Scientist: The target is bacterial ribose 5-phosphate isomerase B/allose 6-phosphate isomerase.

Target sequence: MKKIAFGCDHVGFILKEEILTHLAQRGIEVLDKGTWSGERTDYPRYASAVAQAVVAGEADGGILICGTGVGISITANKFAGIRAVVCSEPYSAQLSRQHNDTNVLAFGSRVVGLELAKMIVDAWLDAKFEGGRHLARVEAIKAIEMRDD

Starting minibinder: GISYDEFYKFQLKVEPEFVKNAKTPEEKILAVIEFKKFLKKYAEENGLEISADLAQEIINRLQKLLQ

Predicted starting complex, target first:
């Protein structure tokens, strides 16, 4: 991935500078969708902005941070074409890419520290979708999104 | 006891000190495991049982990357 859309609420903001610095050190361009201060805010706004950037092809993937990562990931998953995952350790982050072709990574600033967060990000970025038997399941997810009911 | 906010700040402050000398990916995984073991004990000593259980779960997942 060469371009990542980033979003967080005020709780996730405490990790923002270090994650953006880490992405820049990896040569990744960041589309910063906010938030931009520690002022209280609501995560659905930032999840939506990141999801839209990924769906539109403006970014190759997204990273979302809130207190636990859960709510911000749920919001992103409401957008067709998004496969967002919440990971609190790099093992799940790696497998999510390899098996599920996830395009949005989420985690919680109340769950992980700075170094663990960077490890999660690296495992997700470094992994590649394996295809094969996993492709049929990804296609089934897409089919659910295309339903008219 | 300590509050959850104090616990989160402790984690944020202390983790980098455990990891600062780790250079390879494997060394970083091992360092974070050692930090999470320390954090688990700290949580137990302060009655934060859910935080201690979460630390153990993260340790288990990190250990799978070393197998």
């Amino acid at each position: 991935m060469k371009k990542i859309a980033f979003g967080c609420d005020h709780v996730g903001f405490i990790l923002k500078e270090e994650i953006l610095t880490h992405l820049a050190q990896r040569g990744i361009e960041v589309l910063d969708k906010g938030t931009w201060s520690g002022e209280r805010t609501d995560y659905p706004r930032y999840a939506s902005a990141v999801a839209q950037a990924v769906v539109a092809g403006e970014a190759d993937g997204g990273i979302l941070i809130c207190g636990t990562g859960v709510g911000i990931s749920i919001t992103a998953n409401k957008f067709a074409g998004i496969r967002a995952v919440v990971c609190s350790e790099p093992y799940s982050a790696q497998l999510s890419r390899q098996h599920n072709d996830t395009n949005v990574l989420a985690f919680g600033s109340r769950v992980v520290g700075l170094e663990l967060a960077k490890m999660i990000v690296d495992a997700w970025l470094d992994a590649k979708f394996e295809g094969g038997r996993h492709l049929a399941r990804v296609e089934a997810i897409k089919a659910i999104e295309m339903r008219d009911d | 006891g300590i509050s959850y906010d104090e616990f989160y700040k402790f984690q944020l402050k202390v983790e980098p000190e455990f990891v600062k000398n780790a250079k390879t990916p494997e060394e970083k995984i091992l360092a974070v495991i050692e930090f999470k073991k320390f954090l688990k004990k700290y949580a137990e000593e302060n009655g934060l049982e859910i935080s201690a259980d979460l630390a153990q779960e993260i340790i288990n997942r990190l250990q799978k990357l070393l197998q």

Every structure and outcome here comes from computational prediction, with nothing measured.

The first step swaps the binder's lysine 64 to valine and leucine 65 to tyrosine. Is complex formation favoured or disfavoured?

Colleague: Disfavoured, in the prediction. On the binder's third helix, Lys64 lies against target Tyr91, and Leu65 against Pro90 and Tyr91. Neither replacement keeps a steady contact. The binder shifts, and its Glu15 loses a hydrogen bond to the backbone of target Leu116. The starting sequence remains the working design.

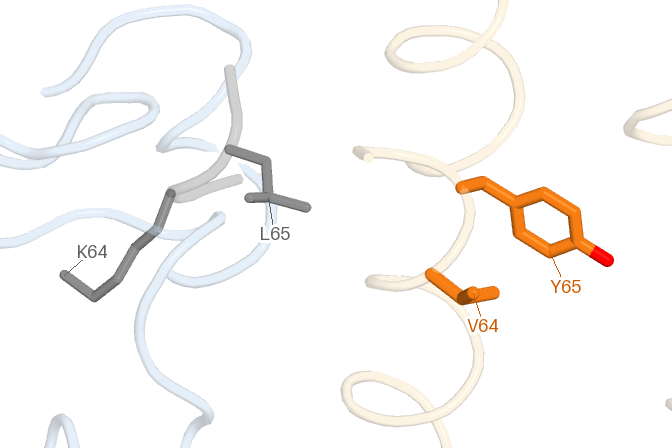
Lysine 64 to valine and leucine 65 to tyrosine, with old side chains gray and new ones orange; target residues, blue elsewhere, are too distant to appear. Only one of the repeated predictions is pictured each time, with dashes for its possible hydrogen bonds; the text counts only contacts that most of the models share.

Scientist: What is the net effect of glutamine 11 to arginine with valine 32 to isoleucine?

Colleague: A large predicted loss in binding. Gln11, on the first helix, rests on target Gly113, while Val32, on the second, meets target Leu116 and Met119. The variant has no reliable placement on the target, and this pair alone cannot show which swap is responsible.

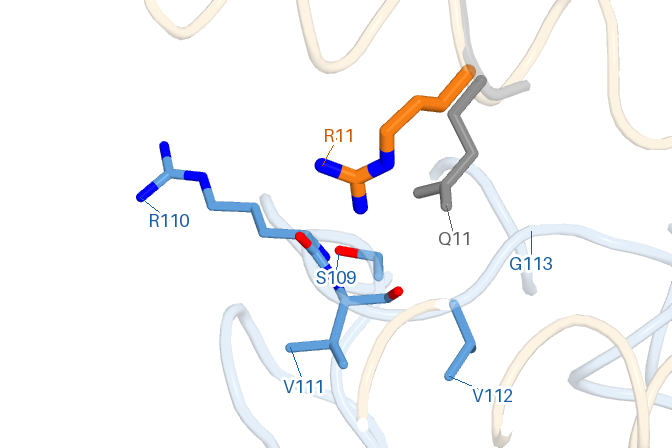
Glutamine 11 to arginine, beside target residues Ser109 to Gly113.

Scientist: Is glutamine 11 to tyrosine with leucine 12 to methionine a gain, a loss or neutral?

Colleague: A large loss, as modelled. Leu12 sits against the target's hydrophobic Ile14 and Leu114, and with both swaps no convincing complex emerges. A ring may crowd target Gly113, or flexible methionine may fill the neighbouring patch less well.

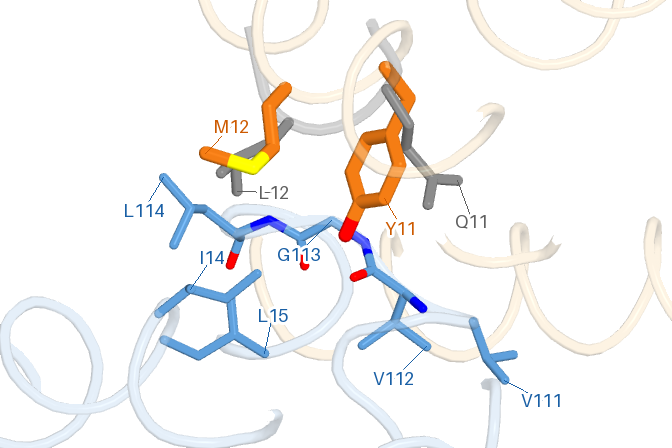
Glutamine 11 to tyrosine and leucine 12 to methionine, near target Ile14, Gly113 and Leu114.

Scientist: Does tyrosine 8 to glycine favour the complex?

Colleague: It is predicted to disfavour it strongly. Tyr8 lies against target Arg110, and without it the binder finds no dependable position. Glycine removes a ring well suited to arginine's flat, charged end, and may also loosen the first helix.

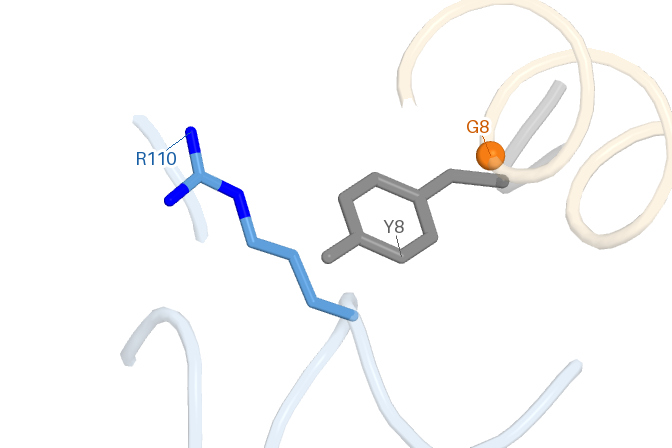
Tyrosine 8 to glycine, beside target Arg110.

Scientist: What does valine 32 to isoleucine do to binding on its own?

Colleague: It brings a large computed loss. Where Val32 meets target Leu116 and Met119, one extra carbon is enough to leave the docking uncertain, which suggests a site sensitive to shape. This swap could account for the second step without any help from arginine.

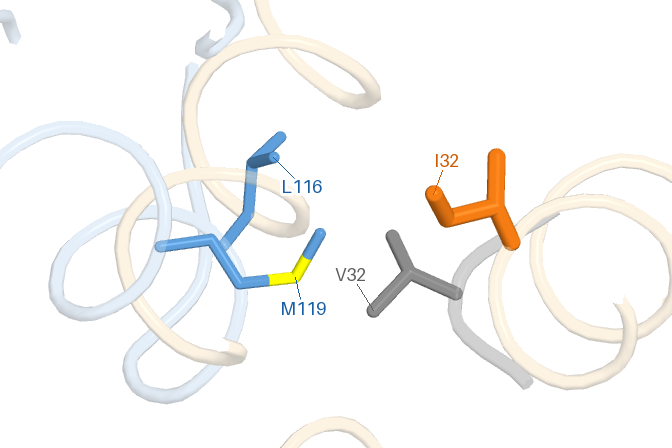
Valine 32 to isoleucine, beside target Leu116 and Met119.

Scientist: How would you label tyrosine 8 to aspartate with lysine 28 to arginine?

Colleague: A large predicted loss. Lys28, on the second helix, only grazes target Met119. Aspartate could in principle pair with target Arg110, yet the variant has no trustworthy fit. As with glycine, the missing ring is a plausible cause, though Arg28 may contribute.

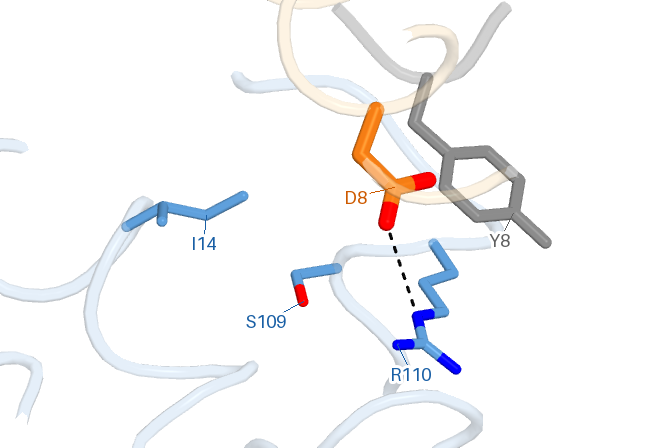
Tyrosine 8 to aspartate, near target Ile14, Ser109 and Arg110.

Scientist: Is the complex favoured by glutamine 11 to leucine with leucine 54 to lysine?

Colleague: It is strongly disfavoured in the model. Leu54, on the third helix, lightly brushes target Val111, and Gln11 covers target Gly113. The variant cannot be placed with confidence, so there are no new contacts to explain why.

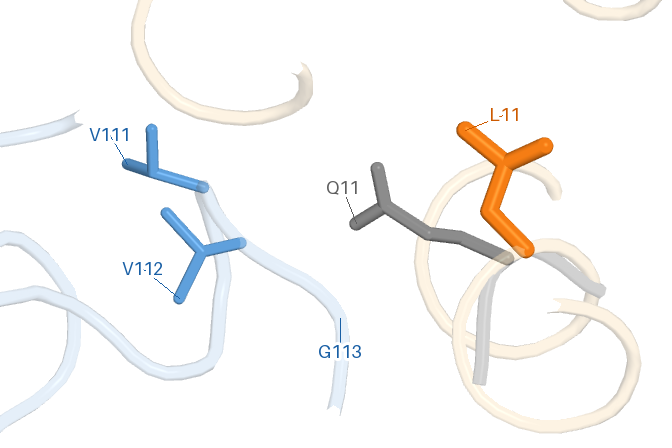
Glutamine 11 to leucine, beside target Val111, Val112 and Gly113.

Scientist: What is the net result of valine 19 to isoleucine with leucine 65 to lysine?

Colleague: Predicted binding falls sharply. Val19, on the first helix, touches target Glu115, and Leu65 covers the rings of target Pro90 and Tyr91. No clear binding arrangement survives. A charged lysine probably suits those rings poorly, but the larger residue at 19 could also matter.

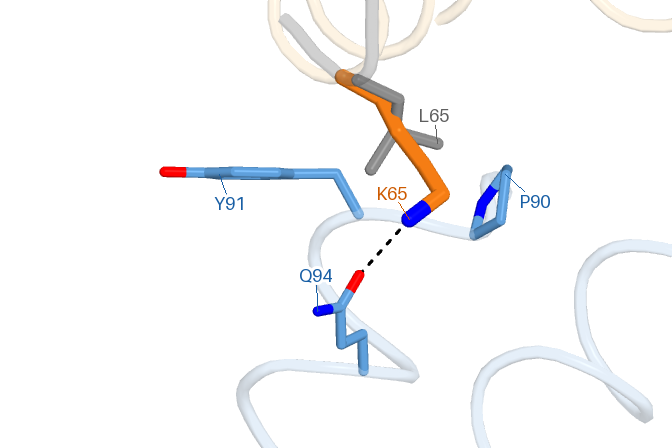
Leucine 65 to lysine, near target Pro90, Tyr91 and Gln94.

Scientist: Gain, loss or neutral for glutamine 11 to methionine with glutamate 15 to threonine?

Colleague: A large loss is expected, with the binder's position unresolved. Its Glu15 hydrogen-bonds to the backbone of target Leu114, Glu115 and Leu116, at the start of a helix, where exposed amide groups welcome a negative charge. Threonine is short and neutral and probably cannot do that job, although Met11 is not tested separately.

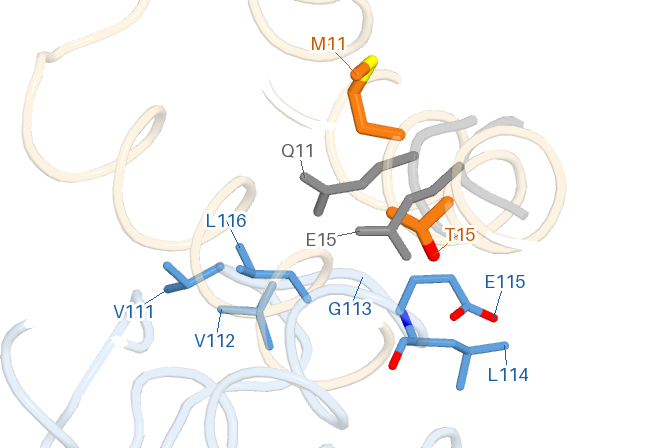
Glutamine 11 to methionine and glutamate 15 to threonine, along target residues Val111 to Leu116.

Scientist: Does arginine 61 to lysine favour or disfavour complex formation?

Colleague: It strongly disfavours it, by the prediction. From the third helix, Arg61 forms a salt bridge with target Glu89, hydrogen-bonds to Ser92 and leans on Tyr91. Lysine keeps the charge but yields no credible complex, suggesting that arginine's reach and broad, hydrogen-bonding tip are needed.

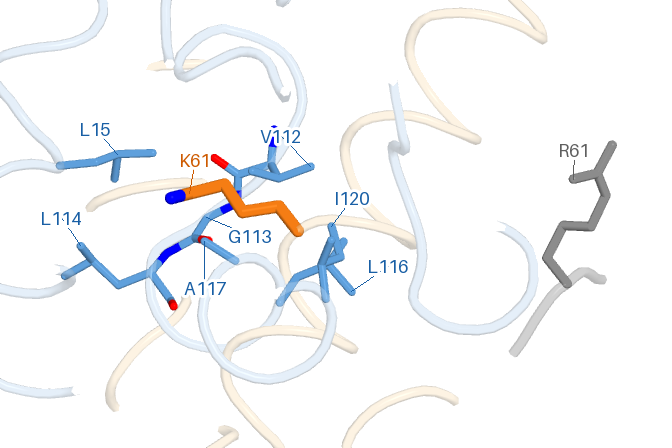
Arginine 61 to lysine, overlaid on the working design's pose, with target residues including Leu15, Leu114, Leu116 and Ile120.

Scientist: And the net effect of leucine 12 to isoleucine with valine 32 to leucine?

Colleague: A net gain in predicted binding, and this becomes the working design. Ile12 keeps target Ile14 and Leu114 and adds Leu15. Leu32 still meets target Leu116 and Met119, and binder Lys28 now settles against Met119 too. Neither swap can take sole credit. Still, leucine is accommodated at 32 where isoleucine, of equal size, is not, so the position of the branch seems to matter.

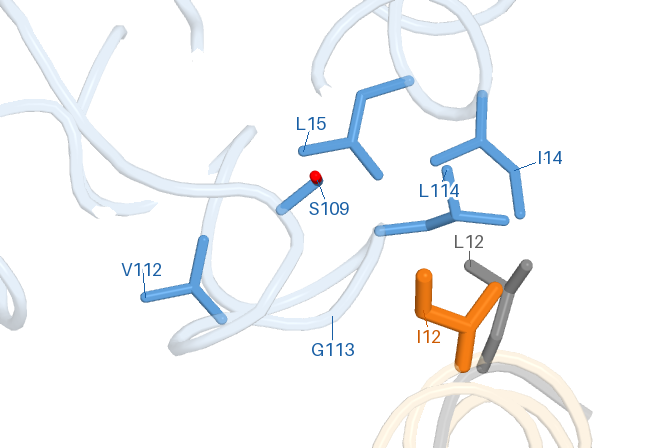
Leucine 12 to isoleucine, near target Ile14, Leu15 and Leu114.

Scientist: Which label fits leucine 54 to glutamine?

Colleague: A large computed gain, so it is carried forward. In the working design Leu54 sits against target Val111, whereas Gln54 hardly reaches it. Binder Arg61 also recovers the hydrogen bond to target Ser92 that it has in the starting design. A polar residue at this edge may let the helix seat better, though the contacts don't fully explain so large an effect.

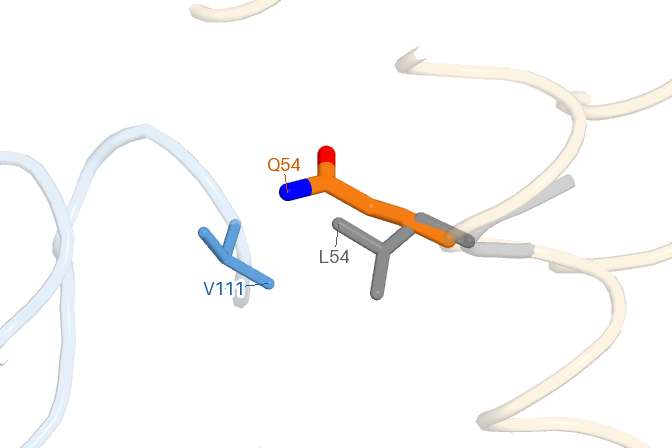
Leucine 54 to glutamine, beside target Val111.

Scientist: Is the complex favoured or disfavoured by asparagine 60 to aspartate with lysine 64 to leucine?

Colleague: Favoured, as modelled, and both join the working design. Position 60 makes no lasting target contact before or after. Leu64 lies on target Tyr91 as lysine did, offering the ring a wholly nonpolar partner, perhaps with reach that valine lacks in the first step. Asp60 could also help indirectly.

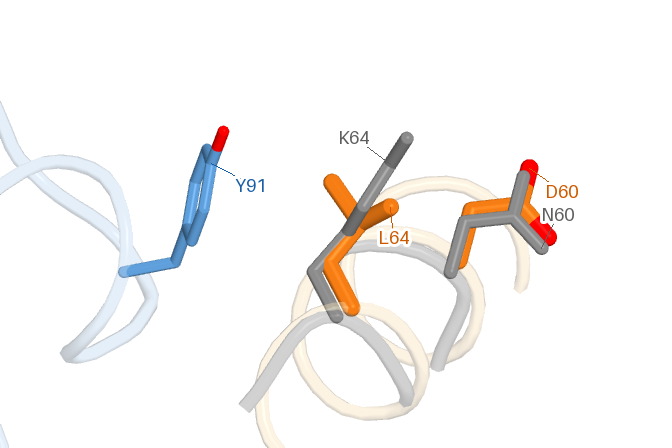
Asparagine 60 to aspartate and lysine 64 to leucine, with target Tyr91.

Scientist: What is the net effect of tyrosine 8 to lysine with leucine 32 to isoleucine?

Colleague: A large predicted loss, with no secure placement. Lysine replaces the ring on target Arg110 with a like charge, and isoleucine returns to the site on target Leu116 and Met119. Given the earlier single swaps at these positions, either could be enough.

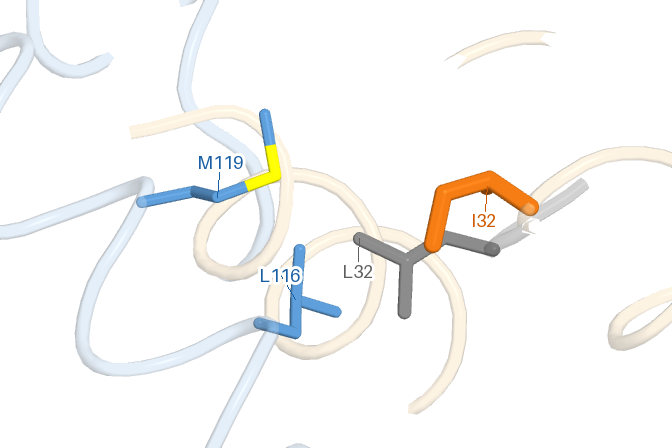
Leucine 32 to isoleucine, beside target Leu116 and Met119.

Scientist: Would you call proline 16 to asparagine with leucine 65 to valine a gain, a loss or neutral?

Colleague: A large loss in the model. Pro16, on the first helix, has no steady target contact, and Asn16 only skims target Leu114 and Glu115. Val65 keeps target Tyr91 but loses Pro90. Binder Tyr8 picks up target Ile14 and Ser109, without compensating. Valine may be too short to span both rings, or removing proline may reshape the helix.

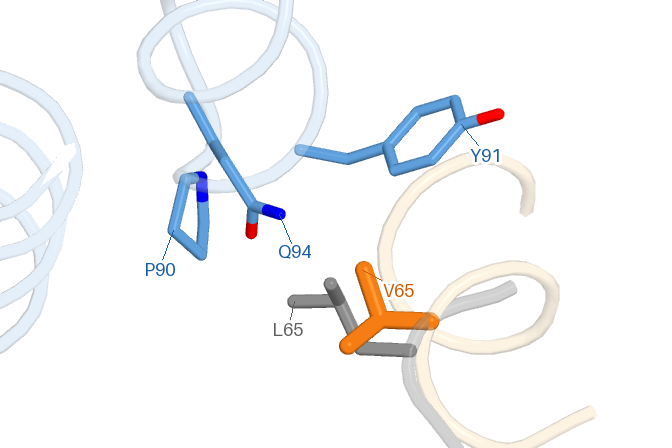
Leucine 65 to valine, near target Pro90, Tyr91 and Gln94.

Scientist: Do lysine 20 to alanine and lysine 36 to tyrosine favour the complex?

Colleague: They are predicted to disfavour it strongly. Position 20 holds no steady target contact either way. Lys36, on the second helix, hydrogen-bonds to the backbone of target Val111. Tyr36 bonds to the Gly113 backbone instead and touches Leu116, as binder Ile58 now does too. The added contacts don't explain the loss. Lysine's bond may be the more useful one, or removing two positive charges may matter.

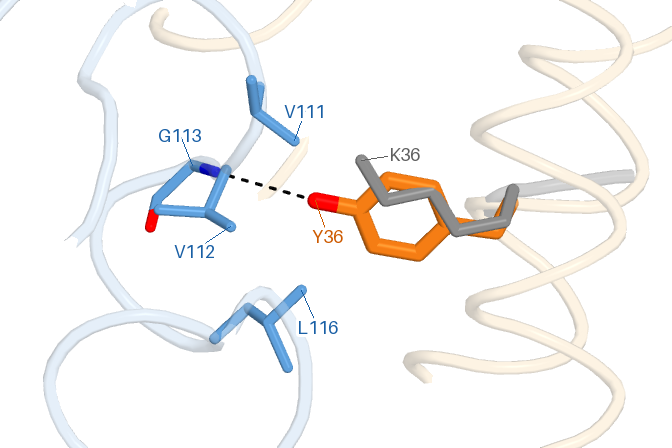
Lysine 36 to tyrosine, near target Val111, Gly113 and Leu116.

Scientist: Which design is best overall?

Colleague: The one carrying Ile12, Leu32, Gln54, Asp60 and Leu64. It is predicted to bind far better than the start, with a confidently modelled interface.

Its sequence: GISYDEFYKFQIKVEPEFVKNAKTPEEKILALIEFKKFLKKYAEENGLEISADQAQEIIDRLQLLLQ

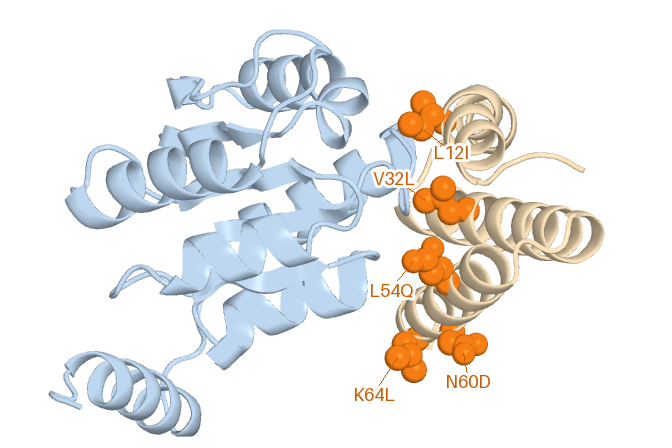
The whole final complex, with the target pale blue, the binder pale orange and side chains that differ from the start as orange spheres.

Scientist: So what does this target want from a binder?

Colleague: The predictions favor polar anchors flanked by closely fitted nonpolar side chains. The binder's anchors are Glu15 on the target backbone from Leu114 to Leu116, Arg61 on Glu89 and Ser92, and probably Lys36 on the Val111 backbone. Around them, they favor a tyrosine ring at 8 against target Arg110, isoleucine at 12 against Ile14 and Leu114, leucine at 32 against Leu116 and Met119, and leucines at 64 and 65 over the Pro90 and Tyr91 patch. At 54, polar glutamine does better than leucine.

The clearest things to avoid are glycine at 8, isoleucine at 32 and lysine at 61, each heavily penalized alone. Replacing Gln11, Glu15, Lys36 or Leu65 also looks risky, though that evidence comes only from paired swaps. Keeping a residue's charge or hydrophobicity does not guarantee keeping its predicted fit.